# A minibinder for a Tat pathway signal sequence domain protein

The surface this binder covers is a patch of strands and loops, with acidic side chains on one side and aromatic rings and accessible backbone on the other. It belongs to a Tat pathway signal sequence domain protein from Actinomycetes, of which our sequence may be a single domain. Nothing here has been measured: every structure and every effect is a prediction.

Target sequence: MIRTKLTTALATVGLAALSLSALPGVAQASEPGPSSRDTVAAGPAGATADGYFYAYEHADANGKYCRWSGNDADWSSCSPGGNLRNQASALWNNGYAGSYEDVNVYWGLSYAGAWACIANGYYYSNLAGWYFPSNGSGGGESMNDNISSHKWSDSC

Starting binder, 68 residues: DEKEMEKEFEKLLEELEKKFSFREAKKEIKKYLAENPKNPNYQKIMEMRQDFMQKLKKRDGLDDDDNQ

Modelled complex:
């Protein structure tokens, strides 16, 4: 007998993909940064160390960034951002605790010139309020847009 | 007030220098700063901390070129 129950083309009701996450508005930029005191708090709330040192193009961890598990003598080539030499405005030491847990950032290439120690777990949300110590070429200059190399250390 | 915090920190560093090795002093400074959240690592504290650690490294024969 005739198959009168021939399935009409499956009406594949589109599964409503709830993949449309409402992204938080990027216009939710932080208010003008807190005092320099607030920019040196422990890393972002809830963060677990991942063994990387981060540098960000703009304050408040905005813009392109690079991250490292090791040293870098020349920030003009770094991943994933490509070039952060003299272009970084925020830093985050998310390294593991232990020996050589700190990071020295340097005014010059190849660890040259003035330097400042970024302690383990510290987040500098805006380098515009920070200056290199008077301990080498570039001392007393703003650290903002003025870092060329870094090395893991036990200096702070 | 920042000047009072700096004086307290300087006194701590003087005490650590008298009786602690480099590694022990580093641990005590880290503890002190973690326990005093209103004494953040602002510019002067950062400078005092790293100058002191360099001094202790030299005292204890731990200098290396990596730290300048």
């Amino acid at each position: 007998m005739i198959r009168t129950k021939l399935t009409t083309a499956l009406a594949t009701v589109g599964l409503a993909a709830l993949s449309l996450s409402a992204l938080p508005g990027v216009a939710q930029a932080s208010e003008p940064g807190p005092s320099s005191r607030d920019t040196v708090a422990a890393g972002p709330a809830g963060a677990t160390a991942d063994g990387y040192f981060y540098a960000y193009e703009h304050a408040d961890a905005n813009g392109k960034y690079c991250r490292w598990s090791g040293n870098d003598a020349d920030w003009s080539s770094c991943s994933p951002g490509g070039n952060l030499r003299n272009q970084a405005s925020a830093l985050w030491n998310n390294g593991y605790a232990g020996s050589y847990e700190d990071v020295n950032v340097y005014w010059g290439l190849s660890y040259a010139g003035a330097w400042a120690c970024i302690a383990n777990g510290y987040y500098y949300s805006n380098l515009a309020g920070w200056y290199f110590p008077s301990n080498g070429s570039g001392g007393g200059e703003s650290m903002n847009d003025n870092i060329s190399s870094h090395k893991w250390s036990d200096s702070c | 007030d920042e000047k009072e915090m700096e004086k307290e920190f300087e006194k701590l560093l003087e005490e650590l220098e008298k009786k602690f090795s480099f590694r022990e002093a580093k641990k005590e400074i880290k503890k002190y700063l973690a326990e005093n959240p209103k004494n953040p690592n602002y510019q002067k504290i950062m400078e005092m901390r790293q100058d002191f650690m360099q001094k202790l490294k030299k005292r204890d024969g731990l200098d290396d070129d990596d730290n300048q």

At the outset, the binder's second helix sets R23, K26 and K30 against the target's acidic E101, D102 and D154. Its fourth helix lies across target W115 to C117, W130 to P133 and D154 to C156, and a loop forms its tail.

A script chooses the substitutions. Each design is built on the incumbent, the best binder so far, and compared with it. Substitutions carry forward only when their design becomes the incumbent.

## R49→N/M53→F

Q: What happens with R49→N/M53→F in the fourth helix?

A: Predicted affinity falls. Binder R49 packs against target C156 and hydrogen-bonds to its backbone, whereas the shorter asparagine only grazes it. F53 rests on target S155 and C156 just as methionine does. The binder also shifts, taking its N41 off target Y122. Lost reach at position 49 is a plausible cause, though phenylalanine's bulk may contribute.

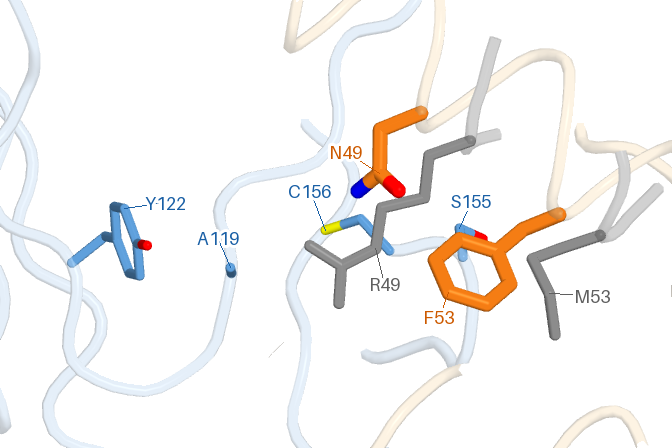
R49→N/M53→F near target A119, Y122, S155 and C156, with old side chains in gray, new ones in orange and target residues in blue. In every panel, a dashed line is a polar contact in that particular model; the text counts only contacts that most of the models share.

## R23→K/K26→E

Q: How does the second helix take R23→K/K26→E?

A: The pair is predicted to destabilize the complex severely. In the incumbent, R23 forms a salt bridge with target D154, and K26 with target E101 and D102. The variant cannot be placed reliably, so its contacts are unknown. Lysine preserves the charge at 23, which makes the likelier culprit a glutamate at 26 facing acids that would repel it.

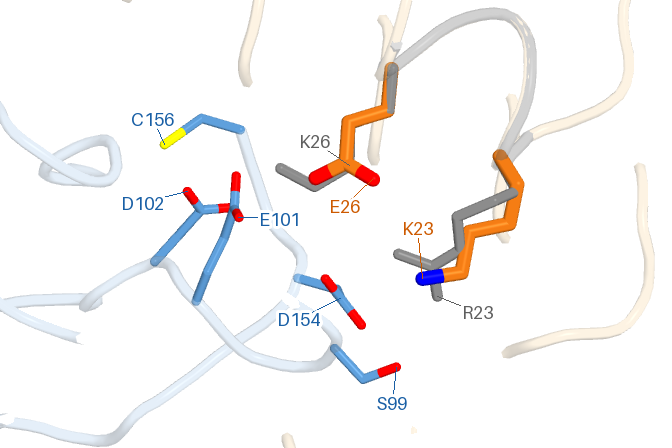
R23→K/K26→E laid onto the incumbent's pose, near target E101, D102 and D154.

## K30→R/P40→Q

Q: And K30→R/P40→Q, in the second and third helices?

A: Computed binding goes up, making this the new incumbent. R30 keeps lysine's salt bridge to target E101, and also packs on target N120 and hydrogen-bonds to its backbone, as suits arginine's broad, donor-rich tip. Q40 packs against and hydrogen-bonds to target Y122, where proline has no lasting contact.

The binder settles differently: its K26 gains a salt bridge to target D154, while N41 leaves target Y122 and M46 leaves target A116 and P133. Either substitution could account for the gain, and both carry forward.

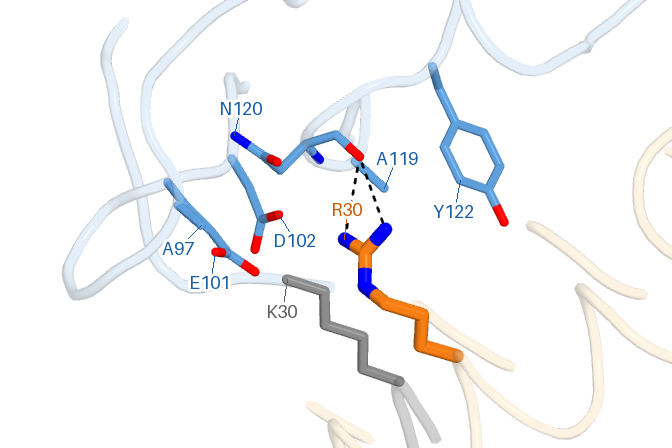
K30→R beside target E101, D102, N120 and Y122.

## F22→D/Q50→L

Q: What follows from F22→D/Q50→L?

A: Predicted affinity falls steeply, and no dependable pose emerges. Binder F22 ordinarily rests on target D154, so aspartate would bring like charges together. Binder Q50 lies along target W115, A116 and C117, hydrogen-bonding to the backbone of W115 and C117, which leucine's side chain cannot do. Either change could be damaging.

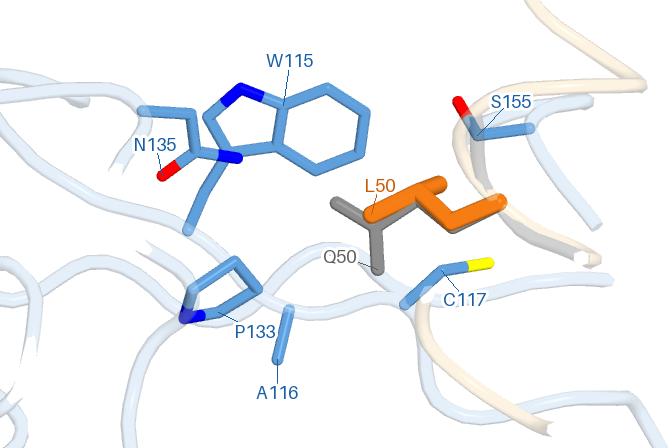
Q50→L laid onto the incumbent's pose, beside target W115, A116 and C117.

## K26→R/R30→K

Q: Suppose lysine and arginine trade places, as K26→R/R30→K?

A: Computed binding goes down sharply. R26 retains the salt bridges to target E101 and D102 but not to D154. K30 still pairs with target E101 but loses N120, and binder K57 loses its hydrogen bond to the target's D154 backbone. Net charge is unchanged, so side-chain shape appears to matter too.

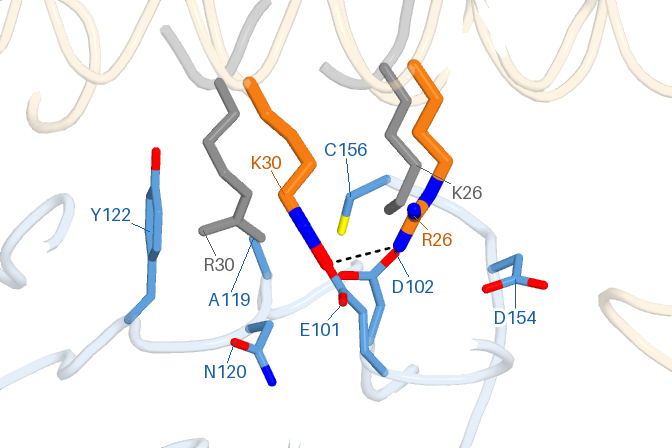
K26→R/R30→K among target E101, D102, N120 and D154.

## E47→A/D65→S

Q: What about the smaller side chains of E47→A/D65→S?

A: They are predicted to destabilize the complex. Binder E47 packs on target P133, a contact alanine does not sustain. In the tail, serine brushes target K151, where aspartate has no regular partner. The lost packing may be the cost, although both substitutions also remove negative charge.

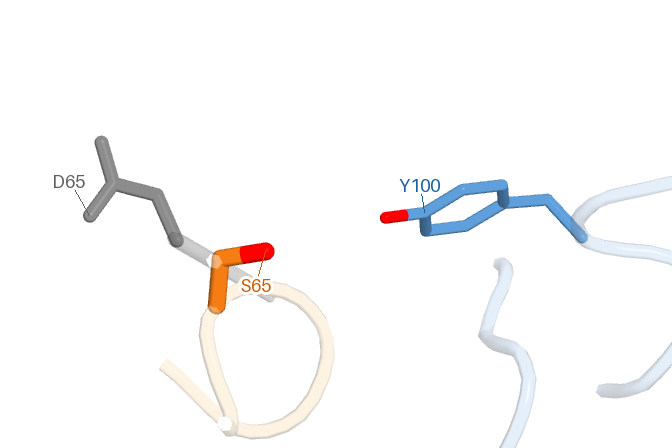
D65→S, with target Y100.

## K26→R/D65→H

Q: How does K26→R fare alongside D65→H?

A: Predicted affinity falls. R26 keeps the salt bridges to target E101 and D102, but trades the one to D154 for a backbone hydrogen bond. Binder K57 again loses its bond to that backbone, and Q43 comes off target W130. Position 65 stays clear of the target with either side chain. Both designs containing R26 disturb the contacts around target D154, suggesting that lysine fits better.

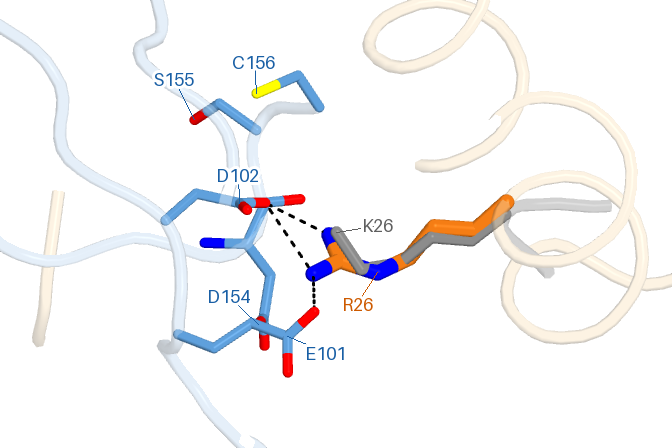
K26→R near target E101, D102, D154 and C156.

## R30→Q/Q43→L

Q: Where does R30→Q/Q43→L leave us?

A: Computed binding goes down a long way, with no trustworthy placement of the binder. Glutamine lacks the charge that R30 offers target E101. Binder Q43 packs on target W130 and Y131 and hydrogen-bonds to the Y131 backbone; leucine might supply the packing, but not that bond. We cannot separate these effects.

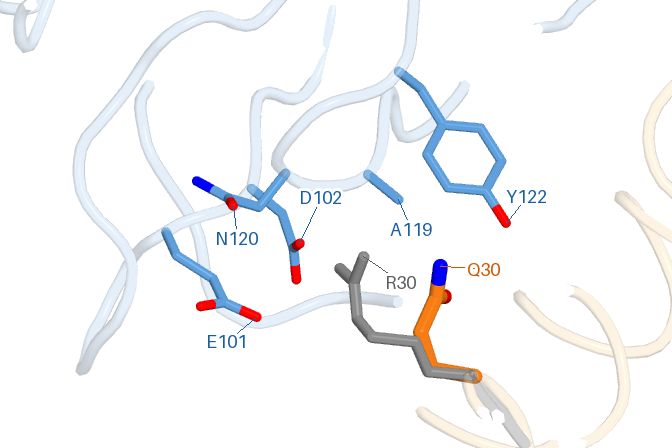
R30→Q laid onto the incumbent's pose, near target E101, N120 and Y122.

## R30→T/Q50→M

Q: What do you expect of R30→T/Q50→M?

A: This design is predicted to destabilize the complex greatly. The short threonine holds neither of arginine's partners, target E101 and N120. M50 still covers target W115 to C117 and even reaches P133, but glutamine's backbone hydrogen bonds are gone. Extra nonpolar contact apparently cannot repay the combined polar losses.

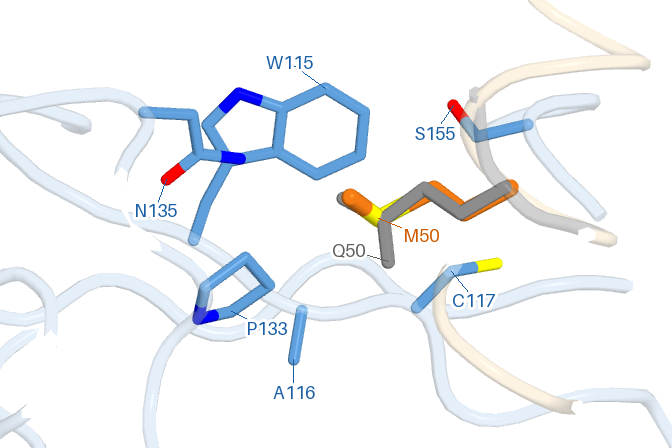
Q50→M against target W115, A116, C117 and P133.

## R23→T/N67→Q

Q: How does R23→T/N67→Q compare?

A: Predicted affinity falls. Threonine gives up R23's salt bridge to target D154 and finds no replacement. In the tail, N67 skims target Y106, Y111 and K151, and glutamine skims only K151. Those contacts are faint, so the missing salt bridge is the more likely explanation.

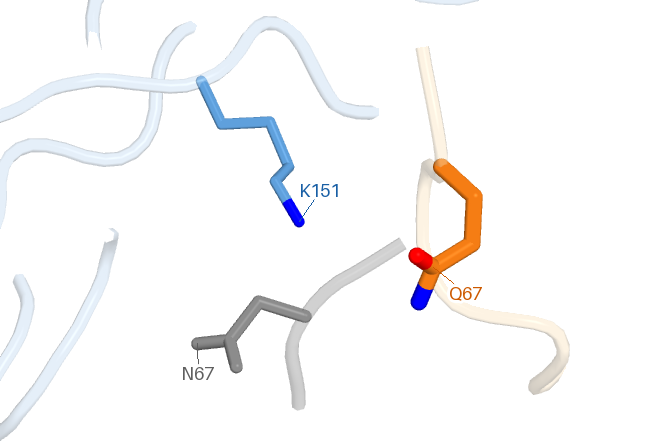
N67→Q near target K151, with the old binder laid onto the new pose.

## K26→Q/Y42→K

Q: What does K26→Q/Y42→K do?

A: Computed binding goes down markedly. Q26 hydrogen-bonds to target D102 and the C156 backbone, but cannot form lysine's salt bridges. Binder R30 picks up target D102 while losing its bond to the N120 backbone, and M46 regains target A116. Loop position 42 only brushes target W130, before and after. A neutral side chain seems a poor match for the acidic cluster, though K42 may share responsibility.

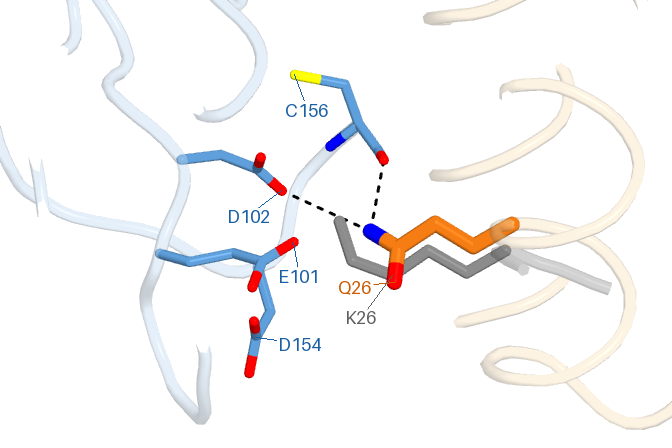
K26→Q facing target E101, D102, D154 and C156.

## N41→Q/D66→K

Q: And N41→Q/D66→K, in the third helix and the tail?

A: Predicted affinity is essentially unchanged, and the incumbent stays. N41 hydrogen-bonds to target T39 and the V40 backbone; glutamine packs on target D38 instead. D66 packs on target Y100, while lysine merely grazes Y100 and K151. Binder K26 also loses its salt bridge to target D154. These contacts appear dispensable, unless gains and losses cancel.

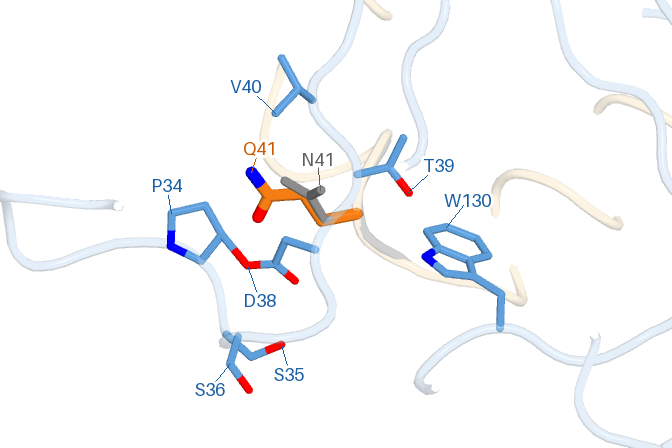
N41→Q near target D38, T39 and V40.

## R23→F/D64→E

Q: What comes of R23→F/D64→E?

A: The pair is predicted to destabilize the complex. Phenylalanine makes no lasting contact in place of R23's salt bridge to target D154, and tail position 64 has no steady partner as either acid. A large ring thus accompanies a loss just as the small threonine does, pointing to a need for positive charge at 23.

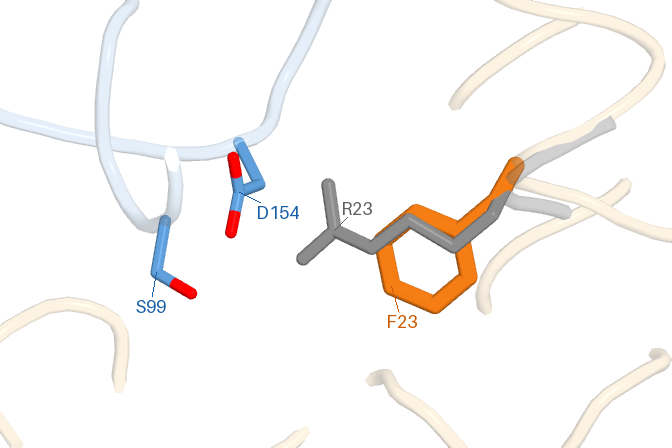
R23→F, with target S99 and D154.

## N41→L/Q50→F

Q: Now consider the hydrophobic pair N41→L/Q50→F: what happens?

A: Predicted affinity falls heavily. L41 abandons asparagine's bonds to target T39 and V40 and only skims target E31 to G33. F50 packs on target W115 to C117 and P133, without the backbone hydrogen bonds. Binder Q54 and K57 gain bonds to target S155, but Q43 loses target Y131 and K26 stops packing on target E101. Since the bonds of N41 seem expendable in the Q41 design, suspicion rests mainly on position 50.

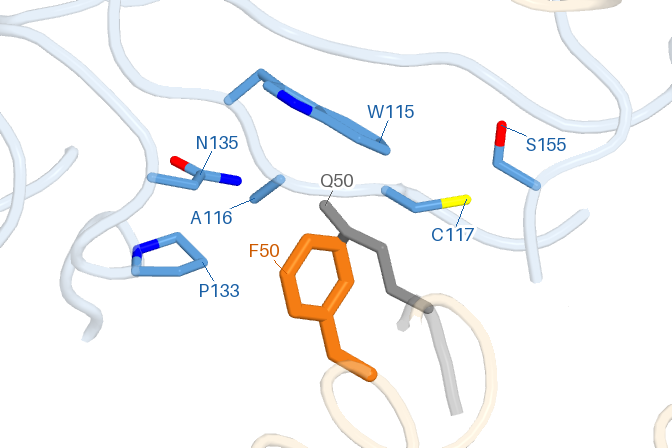
Q50→F against target W115, A116, C117 and P133.

## Q50→R/D65→E

Q: What is the effect of Q50→R/D65→E?

A: Computed binding goes down substantially. R50 packs on target W115 and P133 but makes neither of glutamine's backbone bonds. Binder Q43, E47 and R49 lose their packing on target Y131, P133 and C156, respectively. E65 gains only a glancing contact with target Y100. Arginine can donate hydrogen bonds, but it may be too long here and displace its neighbours.

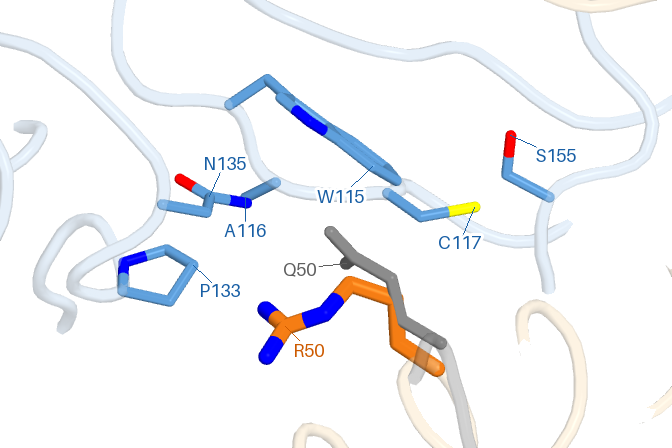
Q50→R near target W115, C117 and P133.

## K38→E/Y42→L

Q: What about K38→E/Y42→L, in the third helix and the loop after it?

A: These substitutions are predicted to stabilize the complex, and both pass into a new incumbent. Binder position 38 has no persistent target contact as lysine or glutamate, and leucine at 42 brushes target W130 just as tyrosine does. The contacts do not explain the gain. Longer-range electrostatics or the binder's own folding could be involved, but that is conjecture.

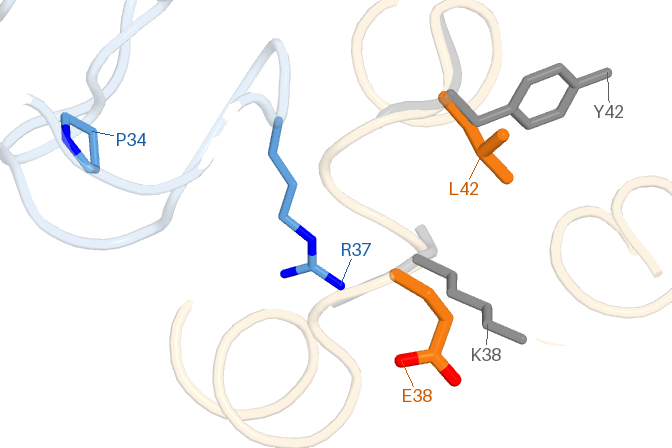
K38→E/Y42→L, with target P34 and R37.

## Q50→N/Q68→H

Q: How does the binder respond to Q50→N/Q68→H?

A: Predicted affinity falls drastically, and the pose becomes too uncertain to read. The terminal Q68 only grazes target Y106, Y111 and K151 in the incumbent, so position 50 is the stronger suspect. Asparagine has glutamine's amide on a chain one carbon shorter, perhaps too short to reach the target backbone at W115 and C117.

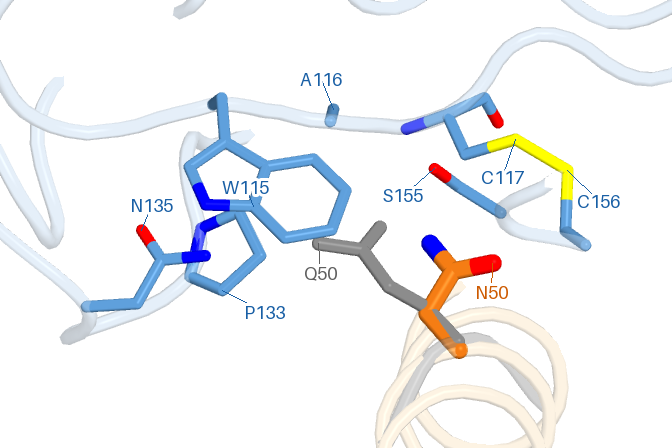
Q50→N laid onto the incumbent's pose, beside target W115, A116 and C117.

## What this target wants

The best design overall carries K30→R/K38→E/P40→Q/Y42→L. Its predicted affinity is far above that of the starting binder, and its interface is modelled with confidence.

Final sequence: DEKEMEKEFEKLLEELEKKFSFREAKKEIRKYLAENPENQNLQKIMEMRQDFMQKLKKRDGLDDDDNQ

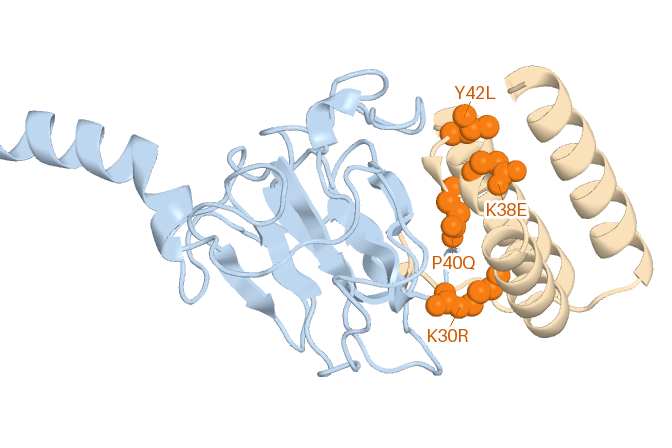
The final complex, with the target in pale blue, the binder in pale orange and side chains that differ from the start as orange spheres.

The predictions favor positive charge facing the target's acids: arginine at binder position 23 for D154, and lysine at 26 for E101 and D102. At 30 they favor arginine, which in the final model bonds to the target's N120 backbone, although its salt bridge to E101 is no longer present.

At binder position 50 they favor glutamine, whose amide reaches the target backbone at W115 and C117. Every design replacing it suffers a large predicted loss, though always alongside another substitution.

Around these, the favored binder places Q40 on target Y122, Q43 on W130 and Y131, E47 on P133, and the long R49 on C156 and Y122. Binder F22, M46, M53, Q54 and K57 complete the packing. E38 and L42 are favored as a pair for unclear reasons, and no design that alters the tail improves computed binding.

The predictions argue against neutral or acidic side chains facing the acidic cluster, against treating lysine and arginine as interchangeable, and against trading hydrogen bonds to the target's backbone for hydrophobic bulk.